Shaping a minibinder against a DNA gyrase/topoisomerase IV subunit

A tryptophan, with its broad, flat ring, stands out on a mostly helical patch of DNA gyrase/topoisomerase IV subunit A from Rhodococcus. Around it lie oily side chains and charges of both signs. This patch is the target of a 92-residue minibinder. Every structure here is computed, and each effect on binding comes from calculation rather than experiment.

Target sequence: MTSDQEQRLAILEAVQWAVDHPLDLVRIATDSDTESDAVSAIMRQSGLTEWQSEFCLSMPFRRLMRKNREQLAAELREVRKSMGQD

Starting binder: SLEDKFNLSKEDWKEVDKVIEEAVKEAIKEEGDYSEEEYEELVPFVFKFGKTVALPSLLKKGITGLEGVINYLKTPEFKDLLKLLVNLYYPQ

Structure prediction before any mutation:
């Protein structure tokens, strides 16, 4: 297991939360007056870190398309498998 | 901040930022044929999150000096992480 794989996993986990909770993400964004308020709300609902929550807000909406979700799931399985082999 | 854990001056951090920016631009160009507008969107996103994840990786490796930091930022491992960020922003 390498530190680069840990950071890759952290990125993909943030993406996974966003694609699994698209309506929550949109609601948080529209209900928040500032980016800081939105980041805090994501942190409370997801348990993600601050930078991971910022990442969720920074992703383009096209990332949420159904065709992209299977690719994400495959990437997560591969990273988790390689960390178990390290 | 994590930056305080490094043995780097303000001038050193300017050099580090330049090297990250160059790696980001290379990763974008290698990953795909992006329009100028797409490139302009990609650079700040990939830079921000590429740097954000690089610092913990460096600290875990015990790398806190300028030469070691620069050498890591030029590795294929770091470029692969940047390419992940490129593909997350603009999926294939």
């Amino acid at each position: 297991m390498t530190s680069d794989q840990e950071q890759r996993l952290a990125i993909l986990e943030a993406v996974q939360w966003a694609v699994d909770h698209p309506l929550d993400l949109v609601r948080i964004a529209t209900d928040s007056d500032t980016e800081s308020d939105a980041v805090s709300a994501i942190m409370r609902q997801s348990g993600l870190t601050e930078w991971q929550s910022e990442f969720c807000l920074s992703m383009p909406f096209r990332r949420l398309m159904r065709k992209n979700r299977e690719q994400l799931a495959a990437e997560l399985r591969e990273v988790r498998k390689s960390m178990g082999q390290d | 901040s994590l930056e305080d854990k490094f043995n780097l001056s303000k001038e050193d951090w300017k050099e580090v930022d330049k090297v990250i920016e160059e790696a980001v631009k290379e990763a974008i160009k290698e990953e795909g044929d992006y329009s100028e507008e797409e490139y302009e969107e990609l650079v700040p996103f990939v830079f921000k999150f590429g740097k954000t994840v690089a610092l913990p990786s460096l600290l875990k490796k015990g790398i806190t000096g300028l030469e070691g930091v620069i050498n890591y930022l030029k590795t294929p491992e770091f470029k692969d992480l940047l390419k992940l960020l490129v593909n997350l922003y603009y999926p294939q």

The binder meets the target mainly through its second helix, which faces target Gln7, Trp51 and Phe55, and its fourth, which faces Arg8, Ile11 and Val15. All mutations are in the binder, and each mutant is compared with the best design so far.

The first mutant combines S57V on the second helix with E77K and L85M on the fourth. Ser57 hydrogen-bonds to target Asp4, Glu77 sits near that same negative charge, and Leu85 rests against target Ile11 and Phe55. The trio is predicted to bind more tightly and is kept. Val57 lies against target Ser3, Asp4 and Gln7, Met85 retains the leucine's partners, and Lys77 touches Asp4. Removing the repulsion between two acids plausibly helps, though no mutation is tested alone.

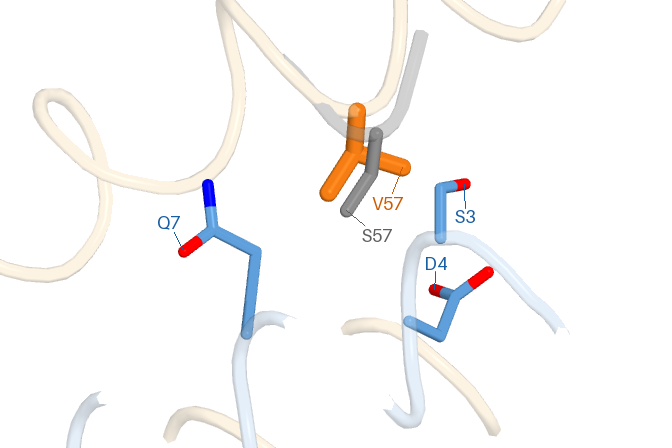
S57V beside target Ser3, Asp4 and Gln7, with the old side chain gray, the new one orange and target residues blue. Throughout, dashed lines are the polar contacts of just the one model drawn; the discussion ignores those that don't recur across predictions.

P56N and K61Q both fall on the second helix, where Pro56 grazes target Gln7 and Lys61 forms a salt bridge with target Asp4. The pair is computed to be favorable and is carried forward. Asn56 hydrogen-bonds to Gln7, and Gln61 to target Ser3. Amides pair well with each other, and replacing a proline may also steady the helix.

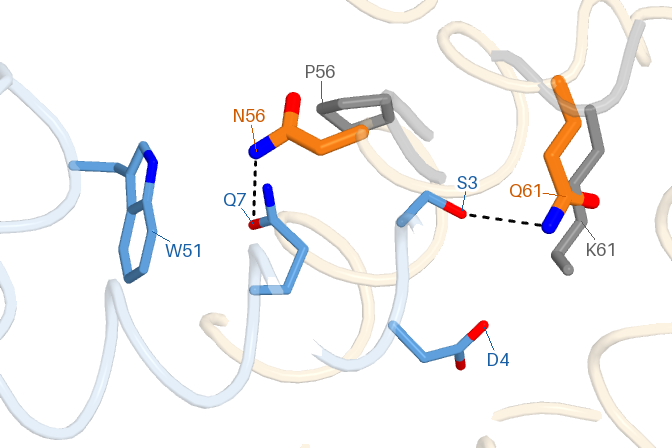
K61Q and P56N with target Ser3, Asp4, Gln7 and Trp51.

N56L and Q61M make those two positions nonpolar, while Y89K replaces a fourth-helix ring that leans on target Pro60. This mutant is far less likely to bind, by the model. Leu56 touches target Gln7 and Trp51, Met61 scarcely reaches Ser3, and Lys89 bonds to the backbone of Ser58. The lost hydrogen bonds to Gln7, Ser3 and Arg62 may explain the drop.

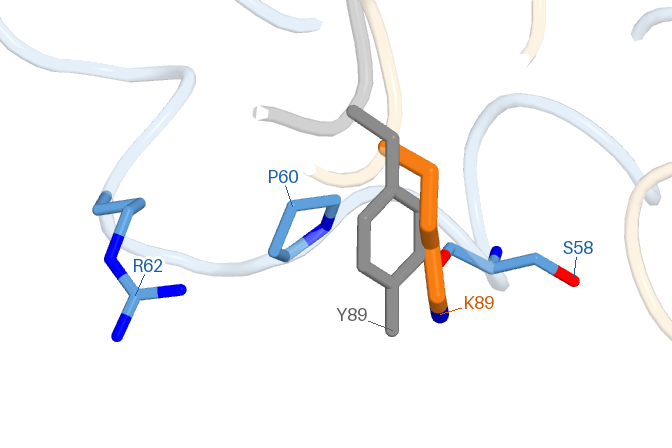
Y89K with target Ser58, Pro60 and Arg62.

Next come E41L, K48F and K77G. On the second helix, Glu41 makes a salt bridge with target Arg62 and Lys48 brushes target Glu54, while Lys77 touches target Asp4. Together the mutations are expected to hurt badly. Leu41 finds no lasting partner, Phe48 adds little, and Gly77 hardly meets Asp4. Charges that complement the target are gone, and glycine may loosen its helix.

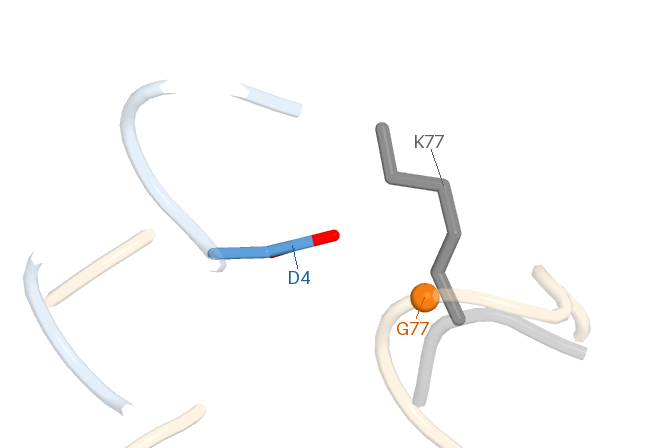
K77G beside target Asp4.

Q61H, M85F and Y90E alter the bond to target Ser3, the contact with Ile11 and Phe55, and a tail tyrosine that hydrogen-bonds to target Arg62. Predicted binding is much weaker. His61 and Phe85 stay in contact, and Glu90 forms a salt bridge with Arg62, but binder Asn56 leaves Gln7. Perhaps the rigid ring at 85 shifts the fit.

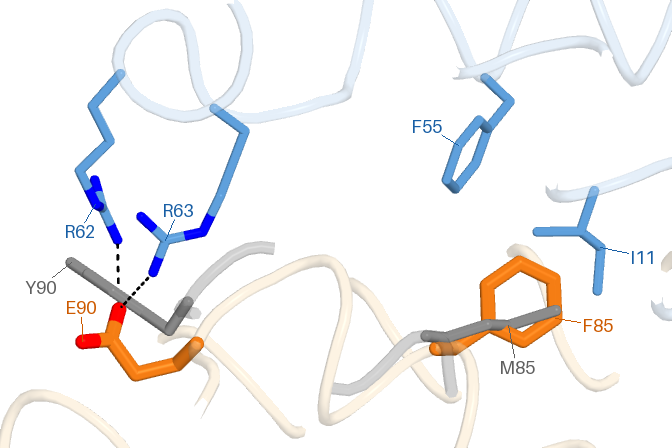
M85F and Y90E with target Ile11, Phe55, Arg62 and Arg63.

Another mutant carries F49E, N56I and K60R, all on the second helix. Phe49 covers target Glu54, Phe55 and Ser58, Asn56 bonds to Gln7, and Lys60 pairs with target Glu6. The result is computed to be strongly unfavorable. Arg60 keeps the salt bridge, but Ile56 cannot bond to Gln7. Glu49 hydrogen-bonds to target Trp51, yet brings its charge close to Glu54, probably a poor trade for the ring.

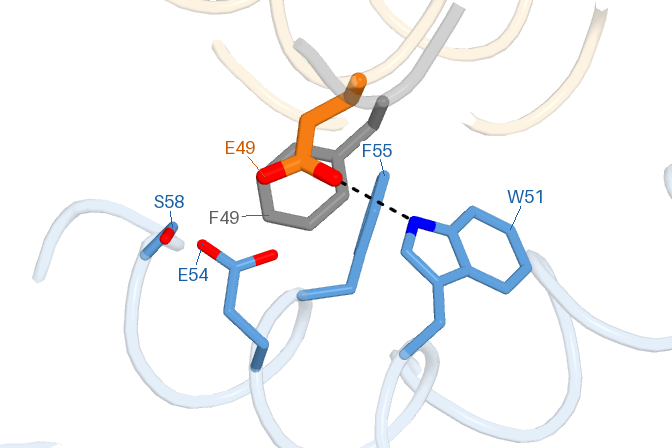
F49E among target Trp51, Glu54, Phe55 and Ser58.

F49H changes the same ring, joined by V57F, at the contact with target Ser3, Asp4 and Gln7, and N87H, at a fourth-helix residue just within reach of target Gln71. By the model, this mutant is less likely to bind. His49 hydrogen-bonds to target Ser58, and His87 to Gln71 and Glu75. However, Phe57 loses Asp4, and binder Val53 comes away from Gln7 and Ile11. The new bonds apparently do not repay the lost packing.

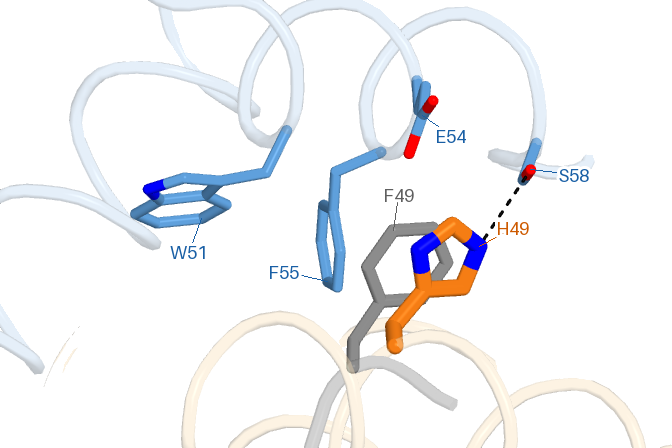
F49H with target Trp51, Glu54, Phe55 and Ser58.

F78K and L88R put positive charges on the fourth helix. Phe78 skims target Asp4, whereas Leu88 lies against target Leu12 and Val15, with a backbone hydrogen bond to Arg63. The pair is predicted to bind far more weakly. Lys78 gains nothing, and Arg88 forms a salt bridge with target Glu75 but gives up Leu12 and Arg63, which may matter more.

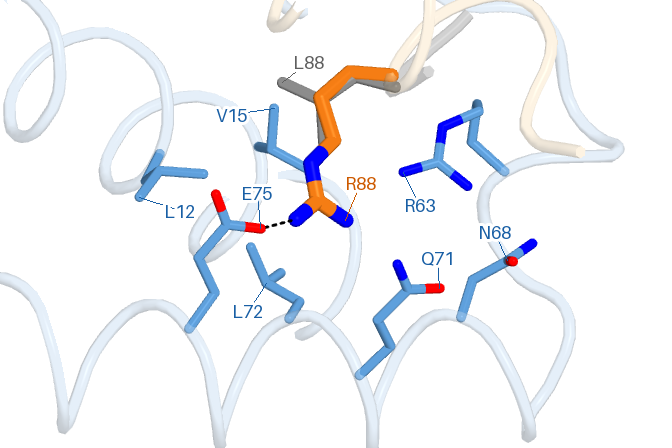
L88R with target Leu12, Val15, Arg63 and Glu75.

F45L and F49L replace the second-helix rings flanking target Phe55 and Ser58, and L84N replaces a fourth-helix leucine touching target Arg8, Ile11 and Leu12. The combination is expected to hurt severely. The model cannot place this binder reliably, so no new contacts can be read. Shrinking so much nonpolar surface at once is a likely cause.

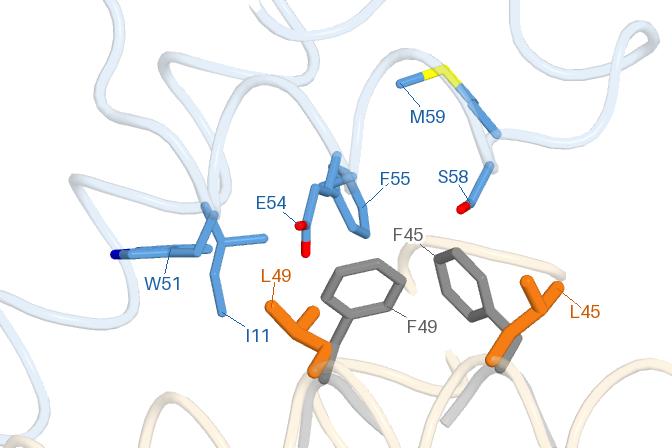
F49L and F45L near target Ile11, Trp51, Phe55, Ser58 and Met59.

F6V changes a loop residue with no stable target contact, K77R the lysine beside target Asp4, and L88E the leucine against target Leu12 and Val15. This set is expected to help and becomes the best design so far. Val6 remains out of contact, and Arg77 forms a salt bridge with Asp4. Glu88 keeps the leucine's contacts and adds a salt bridge to target Arg63. The charge pairs seem to outweigh its nearness to target Glu75.

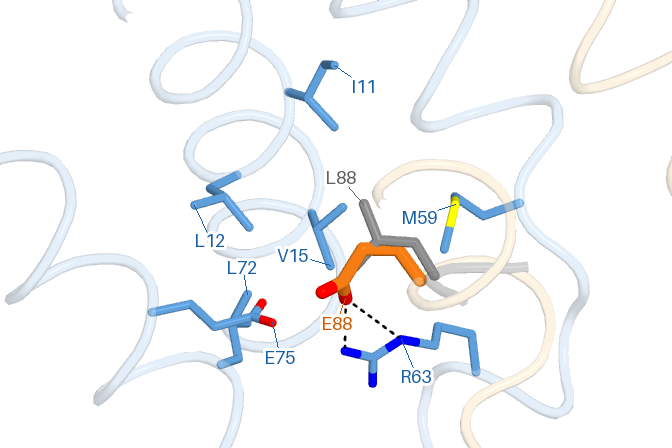
L88E with target Leu12, Val15, Arg63 and Glu75.

K60S removes the lysine paired with target Glu6, and L84F enlarges the leucine against target Arg8, Ile11 and Leu12. Predicted binding is about the same, and the mutant is not adopted. Ser60 loses the salt bridge, while Phe84 keeps the leucine's partners. Both changes may be tolerated, or their effects may cancel.

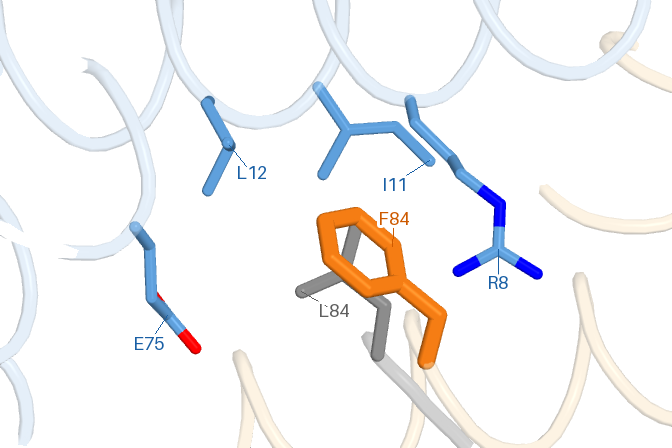
L84F with target Arg8, Ile11, Leu12 and Glu75.

R77K and E88L undo the salt bridges to target Asp4 and Arg63, and L84A trims the leucine against Arg8, Ile11 and Leu12. The model finds binding less likely. Lys77 and Leu88 still touch the target, but Ala84 only grazes Arg8. Lost charge pairs and thinner packing could each contribute.

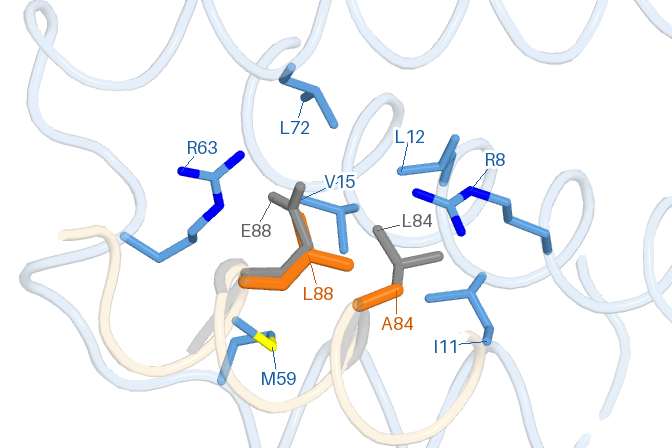
E88L and L84A with target Arg8, Ile11, Leu12, Val15 and Arg63.

L81A and L84I change leucines a turn apart, the first touching target Asp4, Gln7 and Arg8, the second Arg8, Ile11 and Leu12. Much weaker binding is predicted. Ile84 keeps its partners, but Ala81 hardly reaches the target, and binder Asn56 loses Gln7. A gap at 81 is the likelier cause, although isoleucine also suits helices less well than leucine.

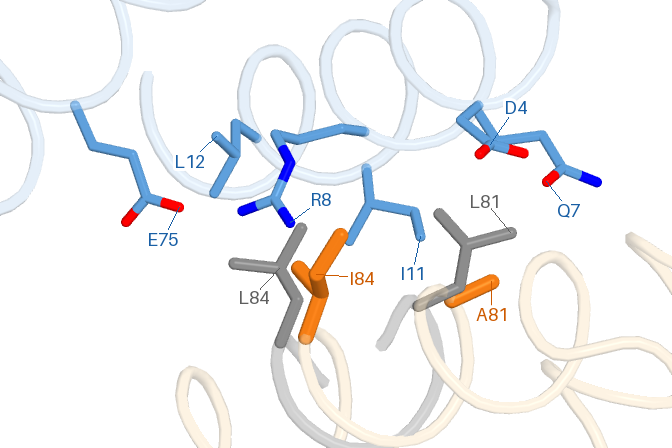
L84I and L81A with target Asp4, Gln7, Arg8, Ile11 and Leu12.

V53L lengthens a second-helix valine touching target Gln7 and Trp51, while E88R reverses the charge paired with target Arg63. These mutations are computed to be highly unfavorable. Leu53 adds a contact with target Ile11, and Arg88 again trades Leu12 and Arg63 for Glu75. The repeat suggests arginine fits poorly here, though it never appears alone.

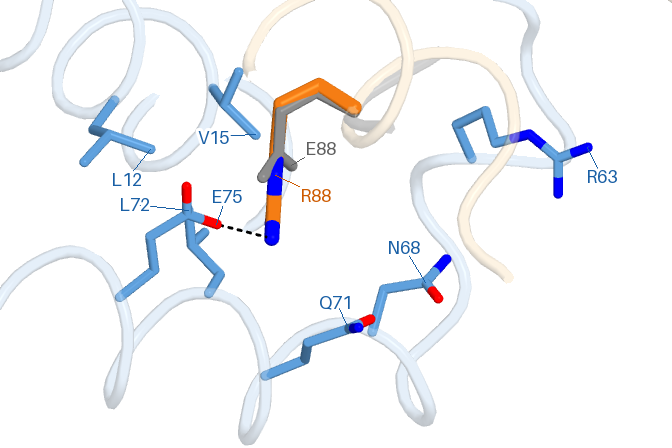
E88R with target Leu12, Val15, Arg63 and Glu75.

K60M and E88L remove the charges facing target Glu6 and Arg63, and L84Y changes the leucine against Arg8, Ile11 and Leu12. The mutant is predicted to bind more weakly. Tyr84 keeps those contacts and hydrogen-bonds to target Glu75, while Met60 and Leu88 make nonpolar contacts. That probably fails to cover the lost salt bridges, which include binder Glu41's to Arg62.

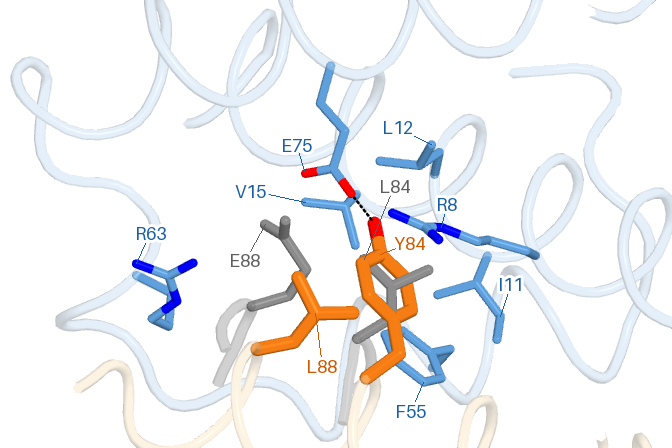
E88L and L84Y with target Arg8, Ile11, Leu12, Arg63 and Glu75.

V53H, Y89M and P91W replace the valine by target Gln7 and Trp51, the tyrosine on Pro60, and a tail proline against Arg63 and Asn68. Binding becomes far less likely, by the model. No trustworthy arrangement of the complex emerges, so contacts cannot explain the result. Crowding at 53 or 91 is one possibility.

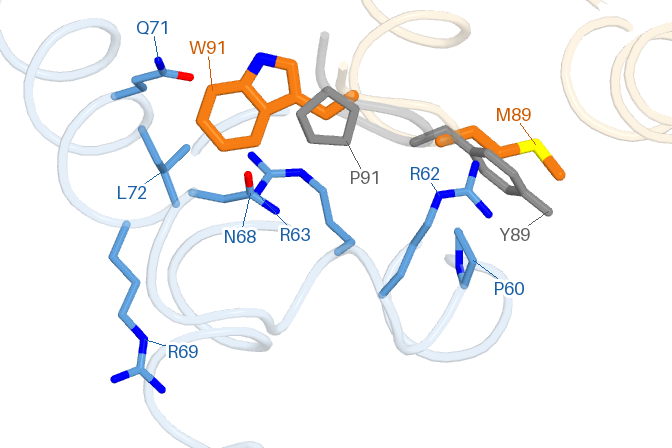
P91W and Y89M near target Pro60, Arg62, Arg63 and Asn68.

F49W, V53M and V57N run along the second helix, whose existing residues meet target Phe55, Trp51 and Asp4 respectively. A large loss of binding is predicted. Trp49 and Met53 reach more of the target, and Asn57 bonds to Ser3, but binder Thr52 leaves Trp51 and Asn56 leaves Gln7. The larger side chains may push the helix out of place.

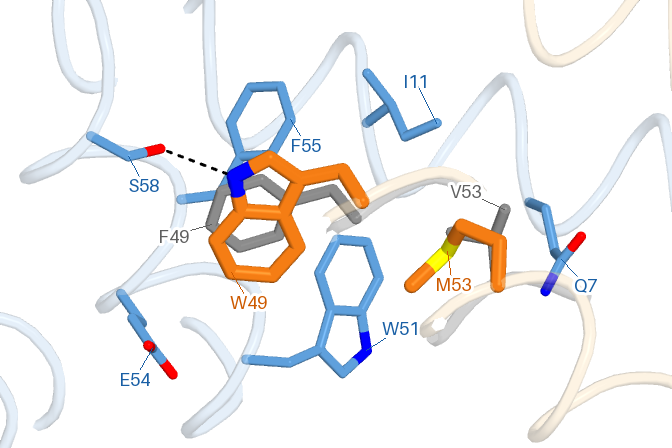
F49W and V53M with target Gln7, Ile11, Trp51, Glu54, Phe55 and Ser58.

The best design overall carries F6V, P56N, S57V, K61Q, E77R, L85M and L88E. It is predicted to bind far more tightly than the starting binder, and the model is confident about its interface.

Final binder: SLEDKVNLSKEDWKEVDKVIEEAVKEAIKEEGDYSEEEYEELVPFVFKFGKTVALNVLLKQGITGLEGVINYLKTPRFKDLLKLMVNEYYPQ

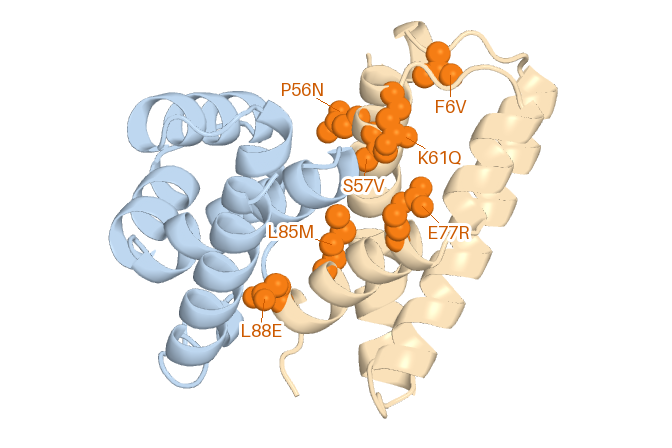
The final complex, with the target pale blue, the binder pale orange and side chains that differ from the start as orange spheres.

For this target, the predictions favor a well-fitted nonpolar center, though mutations tested in groups leave individual credit uncertain. That means phenylalanines at binder positions 45 and 49 over target Phe55, a compact valine at 53 beside Trp51, and leucine at 81 and methionine at 85 along the helix bearing Arg8 and Ile11. Position 84 appears to accept leucine or phenylalanine.

Around that center, they favor asparagine at 56 for target Gln7, valine at 57 by Ser3, arginine at 77 for Asp4, and glutamates at 41 and 88 for Arg62 and Arg63, with Tyr89, Tyr90 and Pro91 left in place. They argue against acids beside target Asp4 or Glu54, arginine at 88, alanine at 81 or 84, extra bulk at 53, and new polar contacts that come at the cost of existing packing.